Engineer: The target is a cupin domain-containing protein from Sunxiuqinia, possibly just one domain of it: MKKLFLVIAIAIFLSGCTKAQEIAKVEKTVIVQGTKTWDGTILPLYPQGQPEVTLVKFTIPPHTKLEWHKHTVINVGYMLKGSLSVISEHGDELILNEGDPIIELVNTSHYGENKTDAPVEIMVFYAGVKNEPFTILNED

The starting design is a 64-residue minibinder: QRNLTKEEVLAIKLAIKNLTGSDSLKKAVRYLVSELKKQGKSDEVIKNAAKLAYQYAAQIFPLV

A model of the two together, with the target as the first chain:
Amino acid sequence: MKKLFLVIAIAIFLSGCTKAQEIAKVEKTVIVQGTKTWDGTILPLYPQGQPEVTLVKFTIPPHTKLEWHKHTVINVGYMLKGSLSVISEHGDELILNEGDPIIELVNTSHYGENKTDAPVEIMVFYAGVKNEPFTILNED
Amino acid sequence: QRNLTKEEVLAIKLAIKNLTGSDSLKKAVRYLVSELKKQGKSDEVIKNAAKLAYQYAAQIFPLV
Repeated sequence: MKKLFLVIAIAIFLSGCTKAQEIAKVEKTVIVQGTKTWDGTILPLYPQGQPEVTLVKFTIPPHTKLEWHKHTVINVGYMLKGSLSVISEHGDELILNEGDPIIELVNTSHYGENKTDAPVEIMVFYAGVKNEPFTILNED
Repeated sequence: QRNLTKEEVLAIKLAIKNLTGSDSLKKAVRYLVSELKKQGKSDEVIKNAAKLAYQYAAQIFPLV
């Protein structure tokens, strides 16, 4: 009789814990929404022409500084992994951590830098125009 | 680009293809300028070729 009570008590305990953790629901979370880039500049209007969207994943090794450049189209990023610094030509610095969004600068020069000991991964969406480049390197 | 041949455009793109940093790009552009001067290209053509090199590098470099 004692062994049977112990077995029943363990089964009830395990069943209760497991079921309480299985509740799921559909959730909507707005990660970013705005009309301004991260430095407060108003986004440009959508361009004329046939749209060409691009989604890029960047993998940036530890202690890596990318080149100065600018984008000519609306672009939005989402941090998948690590910590990324973005530095503008105006000397502003934005630090992005895992899960952070960015409405990136348009027509303003900037660069990304991984200052950390861990790799960075970031997804970036570009709202471009077919056959038109959307990134320009600085030509110092 | 207007005054560059198709073969010259392709050669510029191939020279840039394997570069990954600004120091290598600047060296490649200096070499390109020197070679076009040897061929007797005008200053306008040389300027356009250098611009093309930077434009192509912007397409292939990882830039965030």

Analyst: Every structure and binding verdict here is computed rather than measured.

Engineer: The first round makes Leu25→Gln and Ala58→Gln in the binder. Leu25, in helix 2, grazes the target's Leu137, while Ala58, in helix 3, rests on its Thr135, Ile136 and Leu137. Could this cost the binder some predicted grip?

Analyst: Yes, the modelled grip loosens, and no reliable pose emerges. Glutamine may be too long and polar for Ala58's close fit, though either mutation could be responsible.

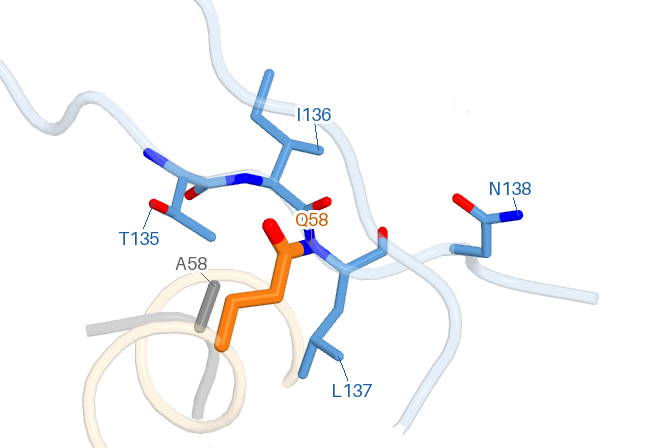
Ala58→Gln, overlaid on the earlier pose near the target's Thr135 to Asn138, with the old side chain gray, the new one orange and target residues blue. Here and below, any dashes link polar atoms that lie close in one sampled model; only those that persist from model to model count as bonds in the text.

Engineer: In the binder's tail, Pro62 touches the target's Phe58, and Leu63 its Glu67, His69, Thr135 and Leu137. Would Pro62→Glu with Leu63→Asn be expected to mature affinity?

Analyst: No, predicted affinity erodes, and the placement is uncertain. Two polar replacements probably give up nonpolar packing, and removing proline may also slacken the tail.

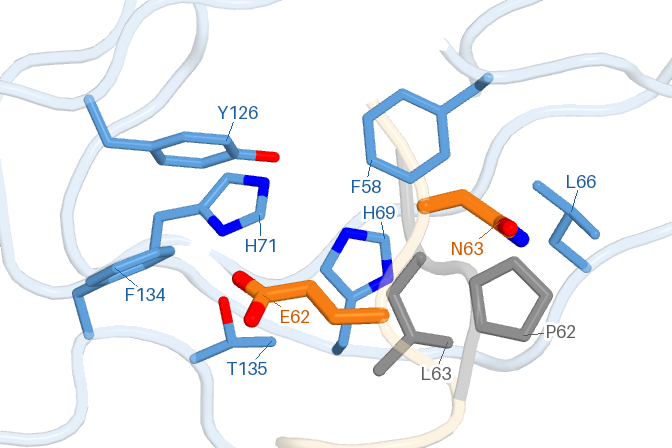
Pro62→Glu and Leu63→Asn, overlaid on the earlier pose near the target's Phe58, His69 and Thr135.

Engineer: The binder's Phe61 lies against the target's Leu137. Its terminal Val64 contacts the target's Phe58, Leu66 and Ile122 and hydrogen-bonds to Gly112, backbone to backbone. If we make Ala58→Gly, Phe61→Leu and Val64→Ile, do we lose predicted affinity?

Analyst: No, computed affinity is roughly kept, though without a trustworthy pose. Adding no polar groups may make these mutations tolerable. The starting sequence remains the working design.

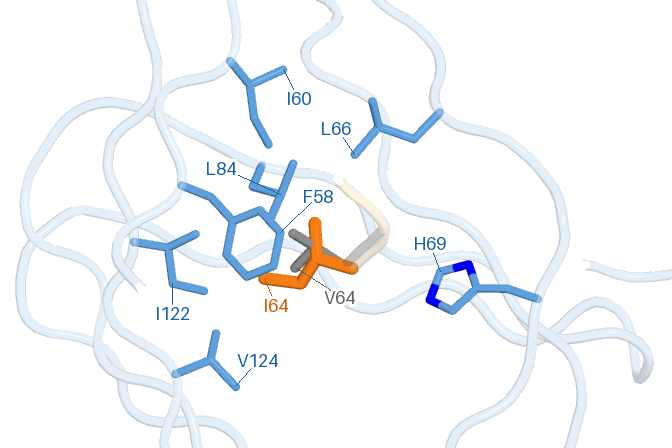
Val64→Ile beside the target's Phe58, Leu66 and Ile122.

Engineer: Could Ala58→Val, Pro62→Phe and Leu63→Gln, at those same contacts with the target's Thr135, Phe58 and His69, weaken the modelled grip?

Analyst: Yes, it is predicted to loosen, with no dependable pose. Valine and phenylalanine add bulk while glutamine adds polarity, and any of them might upset the fit.

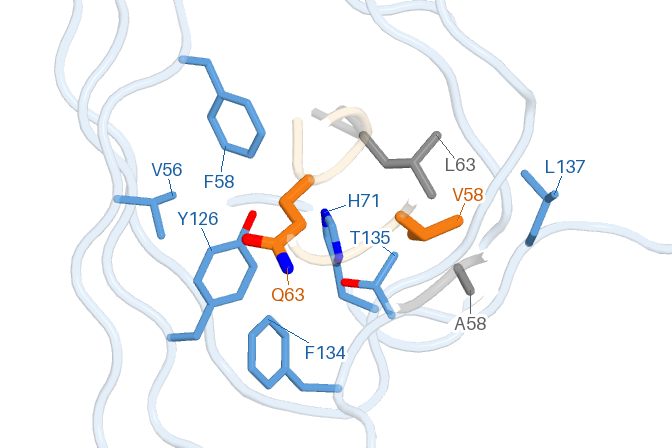
Leu63→Gln and Ala58→Val near the target's Phe58, Thr135 and Leu137.

Engineer: The binder's Tyr54, in helix 3, leans on the target's Glu139. Would Tyr54→Phe count as maturing in the predictions, alongside Phe61→Lys and Val64→Thr at the tail's nonpolar contacts?

Analyst: No, computed affinity erodes, and the binding mode is unclear. Threonine has valine's shape but carries a hydroxyl, which plausibly suits that greasy pocket poorly. Lysine beside the target's Leu137 is also suspect.

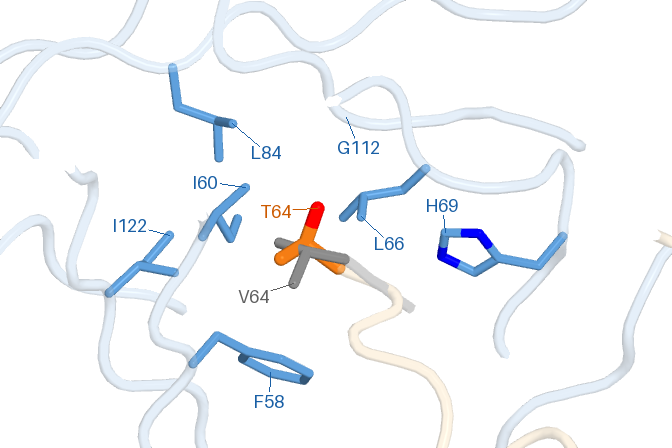
Val64→Thr among the target's Phe58, Leu66 and Ile122.

Engineer: If we make Tyr54→Gln and Val64→Asn, again beside the target's Glu139 and in its Phe58 pocket, does modelled affinity drop?

Analyst: Yes, predicted affinity falls, and the pose is unresolved. Burying an amide among hydrocarbons is usually costly, but the missing aromatic ring could matter too.

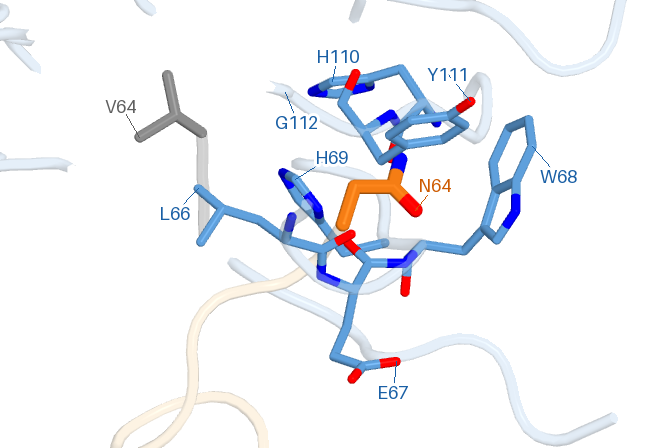
Val64→Asn, overlaid on the earlier pose near the target's Leu66, His69 and Gly112.

Engineer: The binder's Asn18, in helix 1, and Gln55, in helix 3, have no lasting target contact, whereas Leu63 touches four residues. Could Asn18→Gln, Gln55→Arg and Leu63→Phe cost predicted grip?

Analyst: Yes, the modelled grip slackens, without a convincing pose. Leu63→Phe is the likeliest cause, since it alone alters an existing contact, and a rigid ring may not fit there.

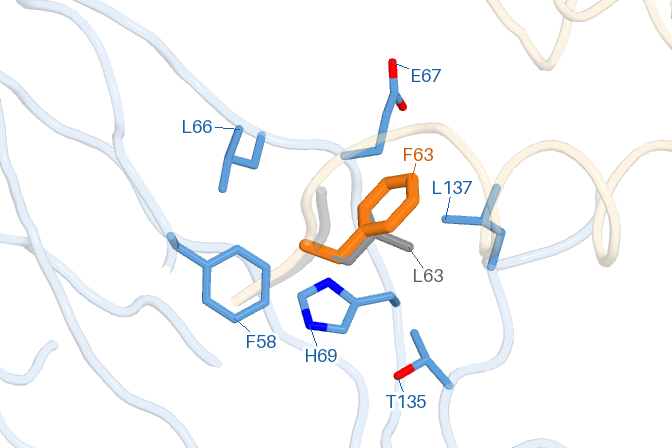
Leu63→Phe near the target's Glu67, His69, Thr135 and Leu137.

Engineer: The binder's Ala58 and Leu63 both touch the target's Thr135 and Leu137. Would Ala58→Val with Leu63→Trp be expected to mature affinity?

Analyst: No, predicted affinity erodes, and no placement is credible. Enlarging both side chains may crowd the target's strand.

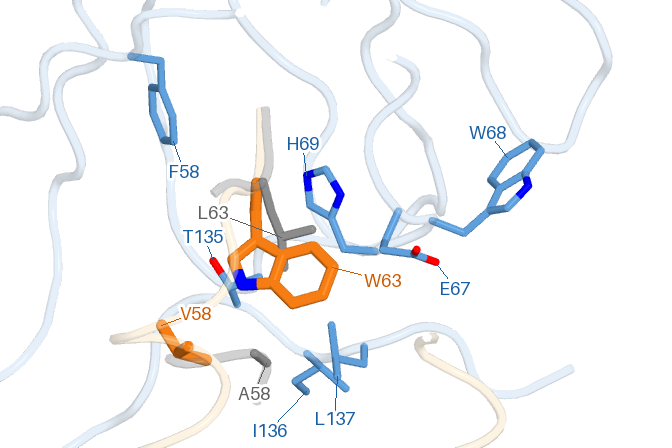
Leu63→Trp and Ala58→Val near the target's His69 and Thr135 to Leu137.

Engineer: The binder's Thr5, in a loop, Lys26, in helix 2, and Gln55 all lack steady target contacts. If we make Thr5→Ser, Lys26→His and Gln55→Arg, do we lose computed affinity?

Analyst: No, we gain it in the prediction, and this becomes the working design. His26 settles against the target's Glu139 and Asp140, while Ser5 and Arg55 make no persistent contact. The binder's Leu25 now rests on the target's Leu137, and Val64 adds a backbone hydrogen bond to its His69, though Ser22 lets go of its Glu67. The histidine's new packing may explain the gain, but it isn't tested alone.

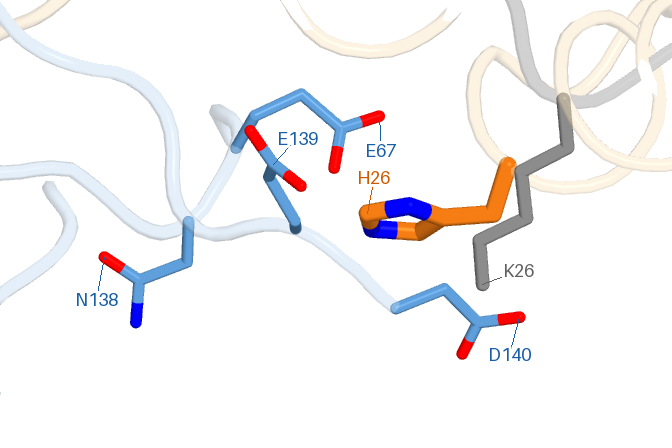
Lys26→His near the target's Glu67, Asn138, Glu139 and Asp140.

Engineer: The working design's Arg30, in helix 2, forms a salt bridge with the target's Asp140, and Leu25 and Leu63 both meet its Leu137. Could Leu25→Arg, Arg30→Tyr and Leu63→Arg cost modelled grip?

Analyst: Yes, the predicted grip loosens sharply, leaving no reliable pose. Tyrosine cannot form that salt bridge, and the new arginines probably sit badly against a leucine.

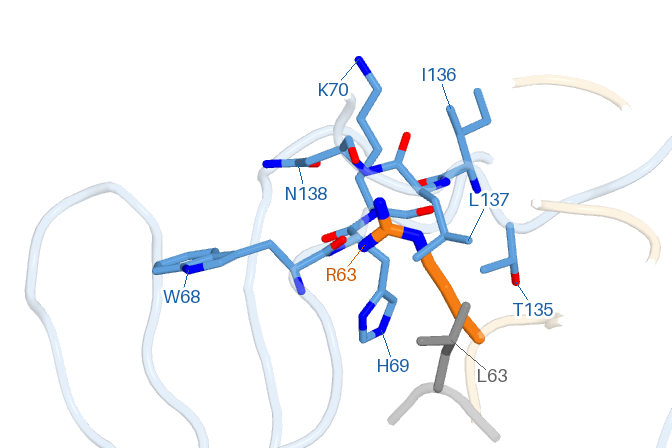
Leu63→Arg, overlaid on the earlier pose near the target's His69, Thr135 and Leu137.

Engineer: Would Leu25→Val, Leu63→Phe and Val64→Leu, which change the binder's contacts with the target's Leu137 and Phe58 pocket, mature predicted affinity?

Analyst: No, computed affinity erodes badly, and the pose is doubtful. All three stay hydrophobic, which suggests that shape matters too.

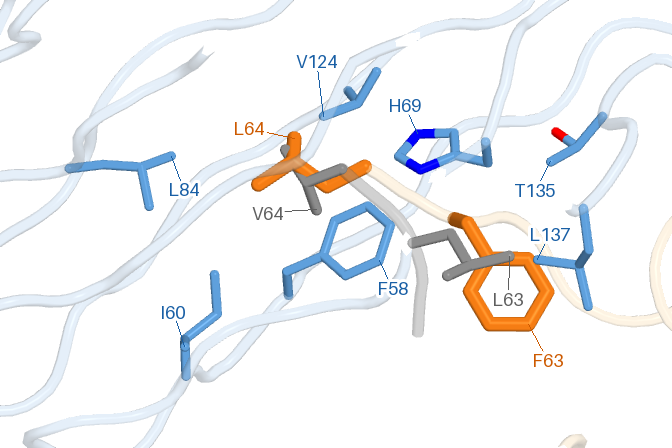
Val64→Leu and Leu63→Phe near the target's Phe58, His69 and Leu137.

Engineer: If we make Arg30→Tyr, at the bridge to the target's Asp140, and Val64→Asn, in its Phe58 pocket, do we lose modelled affinity?

Analyst: Yes, predicted affinity falls steeply, with no settled pose. Losing a charge pair and a nonpolar anchor could each contribute.

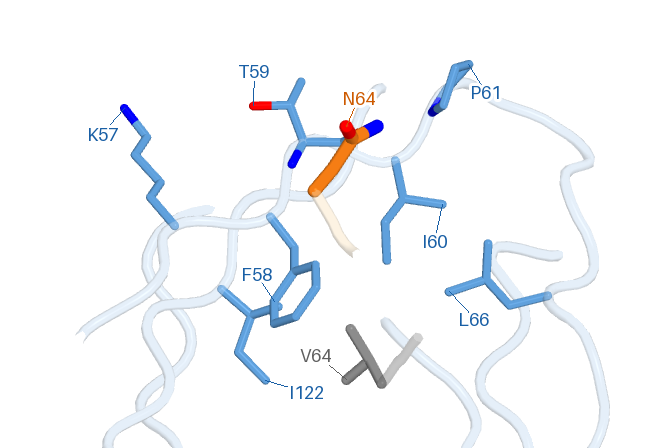
Val64→Asn, overlaid on the earlier pose near the target's Phe58, Leu66 and Ile122.

Engineer: The binder's Ala15, in helix 1, and Ala49, in helix 3, have no regular target contact, and Leu25 rests on the target's Leu137. Could Ala15→Lys, Leu25→Gly and Ala49→Ser cost predicted grip?

Analyst: No, the modelled grip tightens, making this the working design. The backbones of Gly25 and His26 hydrogen-bond to the target's Glu67, as does the binder's Ser24, and His26 also packs against it. Lys15 and Ser49 stay uninvolved. Some packing goes: His26 leaves the target's Glu139, Ala58 its Leu137, and Val64 its Ile122. Removing the side chain at 25, which glutamine, arginine and valine don't do, may let the start of helix 2 approach the carboxylate.

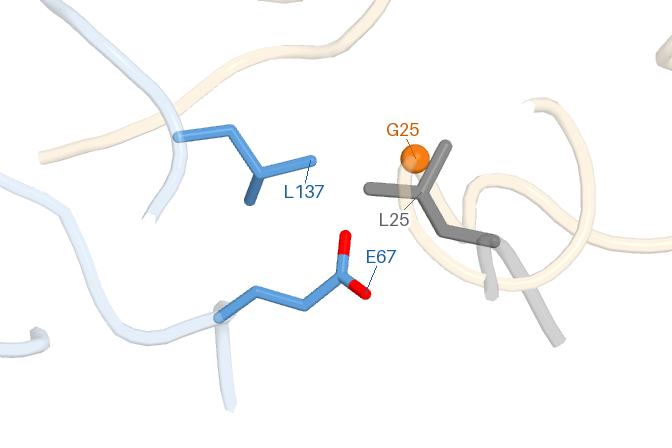
Leu25→Gly, with the old binder overlaid on the new pose, near the target's Glu67 and Leu137.

Engineer: The binder's Val29, in helix 2, and Val45, in helix 3, make no steady target contact, while Ala58 touches the target's Thr135. Would Val29→Ile, Val45→Thr and Ala58→Ser be expected to mature affinity?

Analyst: No, predicted affinity erodes severely. Ser58 still touches the target's Thr135 and adds a hydrogen bond to its backbone, Ile29 brushes its Leu137, and Thr45 has no lasting contact. These contacts don't explain the loss.

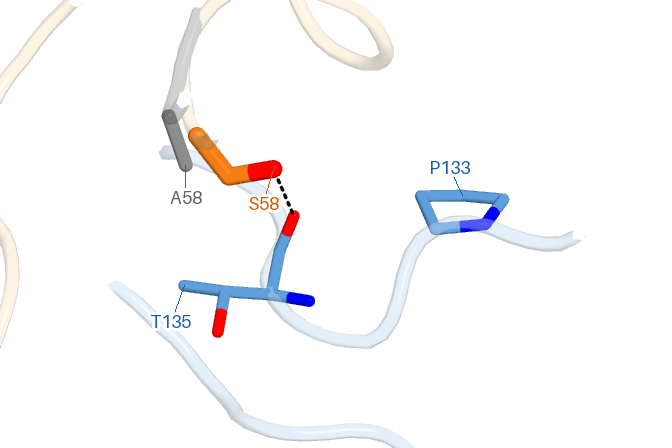
Ala58→Ser beside the target's Pro133 and Thr135.

Engineer: The binder's Tyr54 now lies along the target's Leu137, Asn138 and Glu139, with a backbone hydrogen bond to Leu137. Arg30 and Leu63 keep their partners. If we make Arg30→Ile, Tyr54→Phe and Leu63→Ile, do we lose computed affinity?

Analyst: Yes, predicted affinity falls a long way, and the placement is unreliable. The lost salt bridge is one plausible cause, as are the missing hydroxyl and isoleucine's different branching.

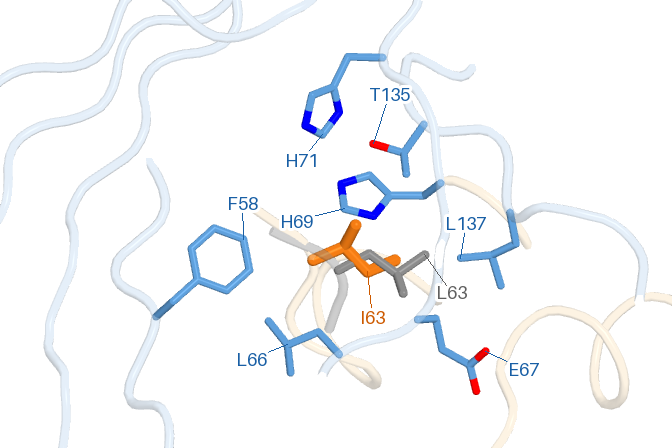
Leu63→Ile near the target's Glu67, His69, Thr135 and Leu137.

Engineer: The binder's Lys6 and Lys13, both in helix 1, have no stable target contact. Could Lys6→Ala and Lys13→Leu cost modelled grip?

Analyst: No, the predicted grip tightens greatly, and both mutations join the working design. Neither new residue holds a target contact, so direct interactions don't explain it. Alanine and leucine favor helices and might steady the fold.

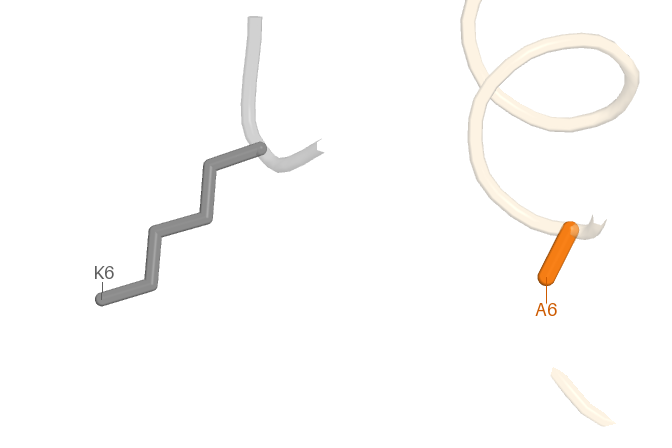
Lys6→Ala, with the old binder overlaid on the new pose and no target residue close enough to draw.

Engineer: Which design comes out best overall?

Analyst: That last one, which is predicted to bind far better than the start and has a confidently modelled interface. It carries Thr5→Ser, Lys6→Ala, Lys13→Leu, Ala15→Lys, Leu25→Gly, Lys26→His, Ala49→Ser and Gln55→Arg: QRNLSAEEVLAILLKIKNLTGSDSGHKAVRYLVSELKKQGKSDEVIKNSAKLAYRYAAQIFPLV

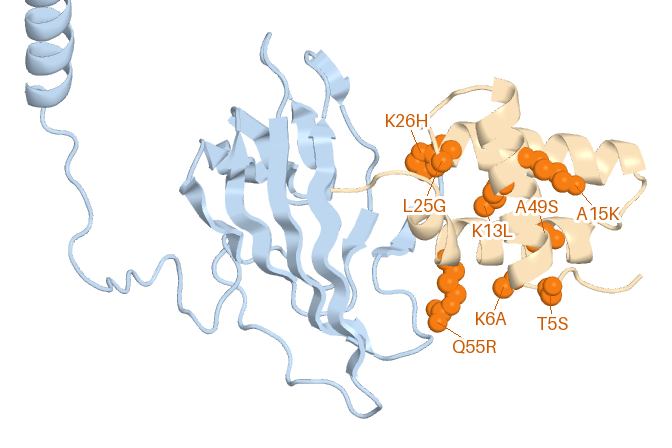
The whole final complex, with the target pale blue, the binder pale orange and side chains that differ from the start as orange spheres.

Engineer: What does this target want from a binder?

Analyst: The predictions favor three contact regions, though every round combines mutations, so individual preferences are inferences.

Around the start of helix 2, they favor polar partners for the target's acids. The binder's Ser24, Gly25 and His26 hydrogen-bond to the target's Glu67, His26 also reaches its Leu137, Asn138 and Asp140, and a positive Arg30 pairs with Asp140.

Along helix 3, they favor an aromatic Tyr54 against the target's Leu137 to Glu139, with small Ala57 and Ala58 on its Leu137 and Thr135. The binder's Arg55 and Tyr56 cover the target's Pro133.

In the tail, they favor nonpolar side chains of particular shapes: Pro62 on the target's Phe58, Leu63 among its Glu67, His69, Thr135 and Leu137, and Val64 against its Phe58 and Leu66, with a backbone bond to Gly112.

The variants predicted to bind less well argue against polar tail residues, anything larger than alanine at binder position 58, and replacing Arg30, Tyr54 or Leu63, even conservatively.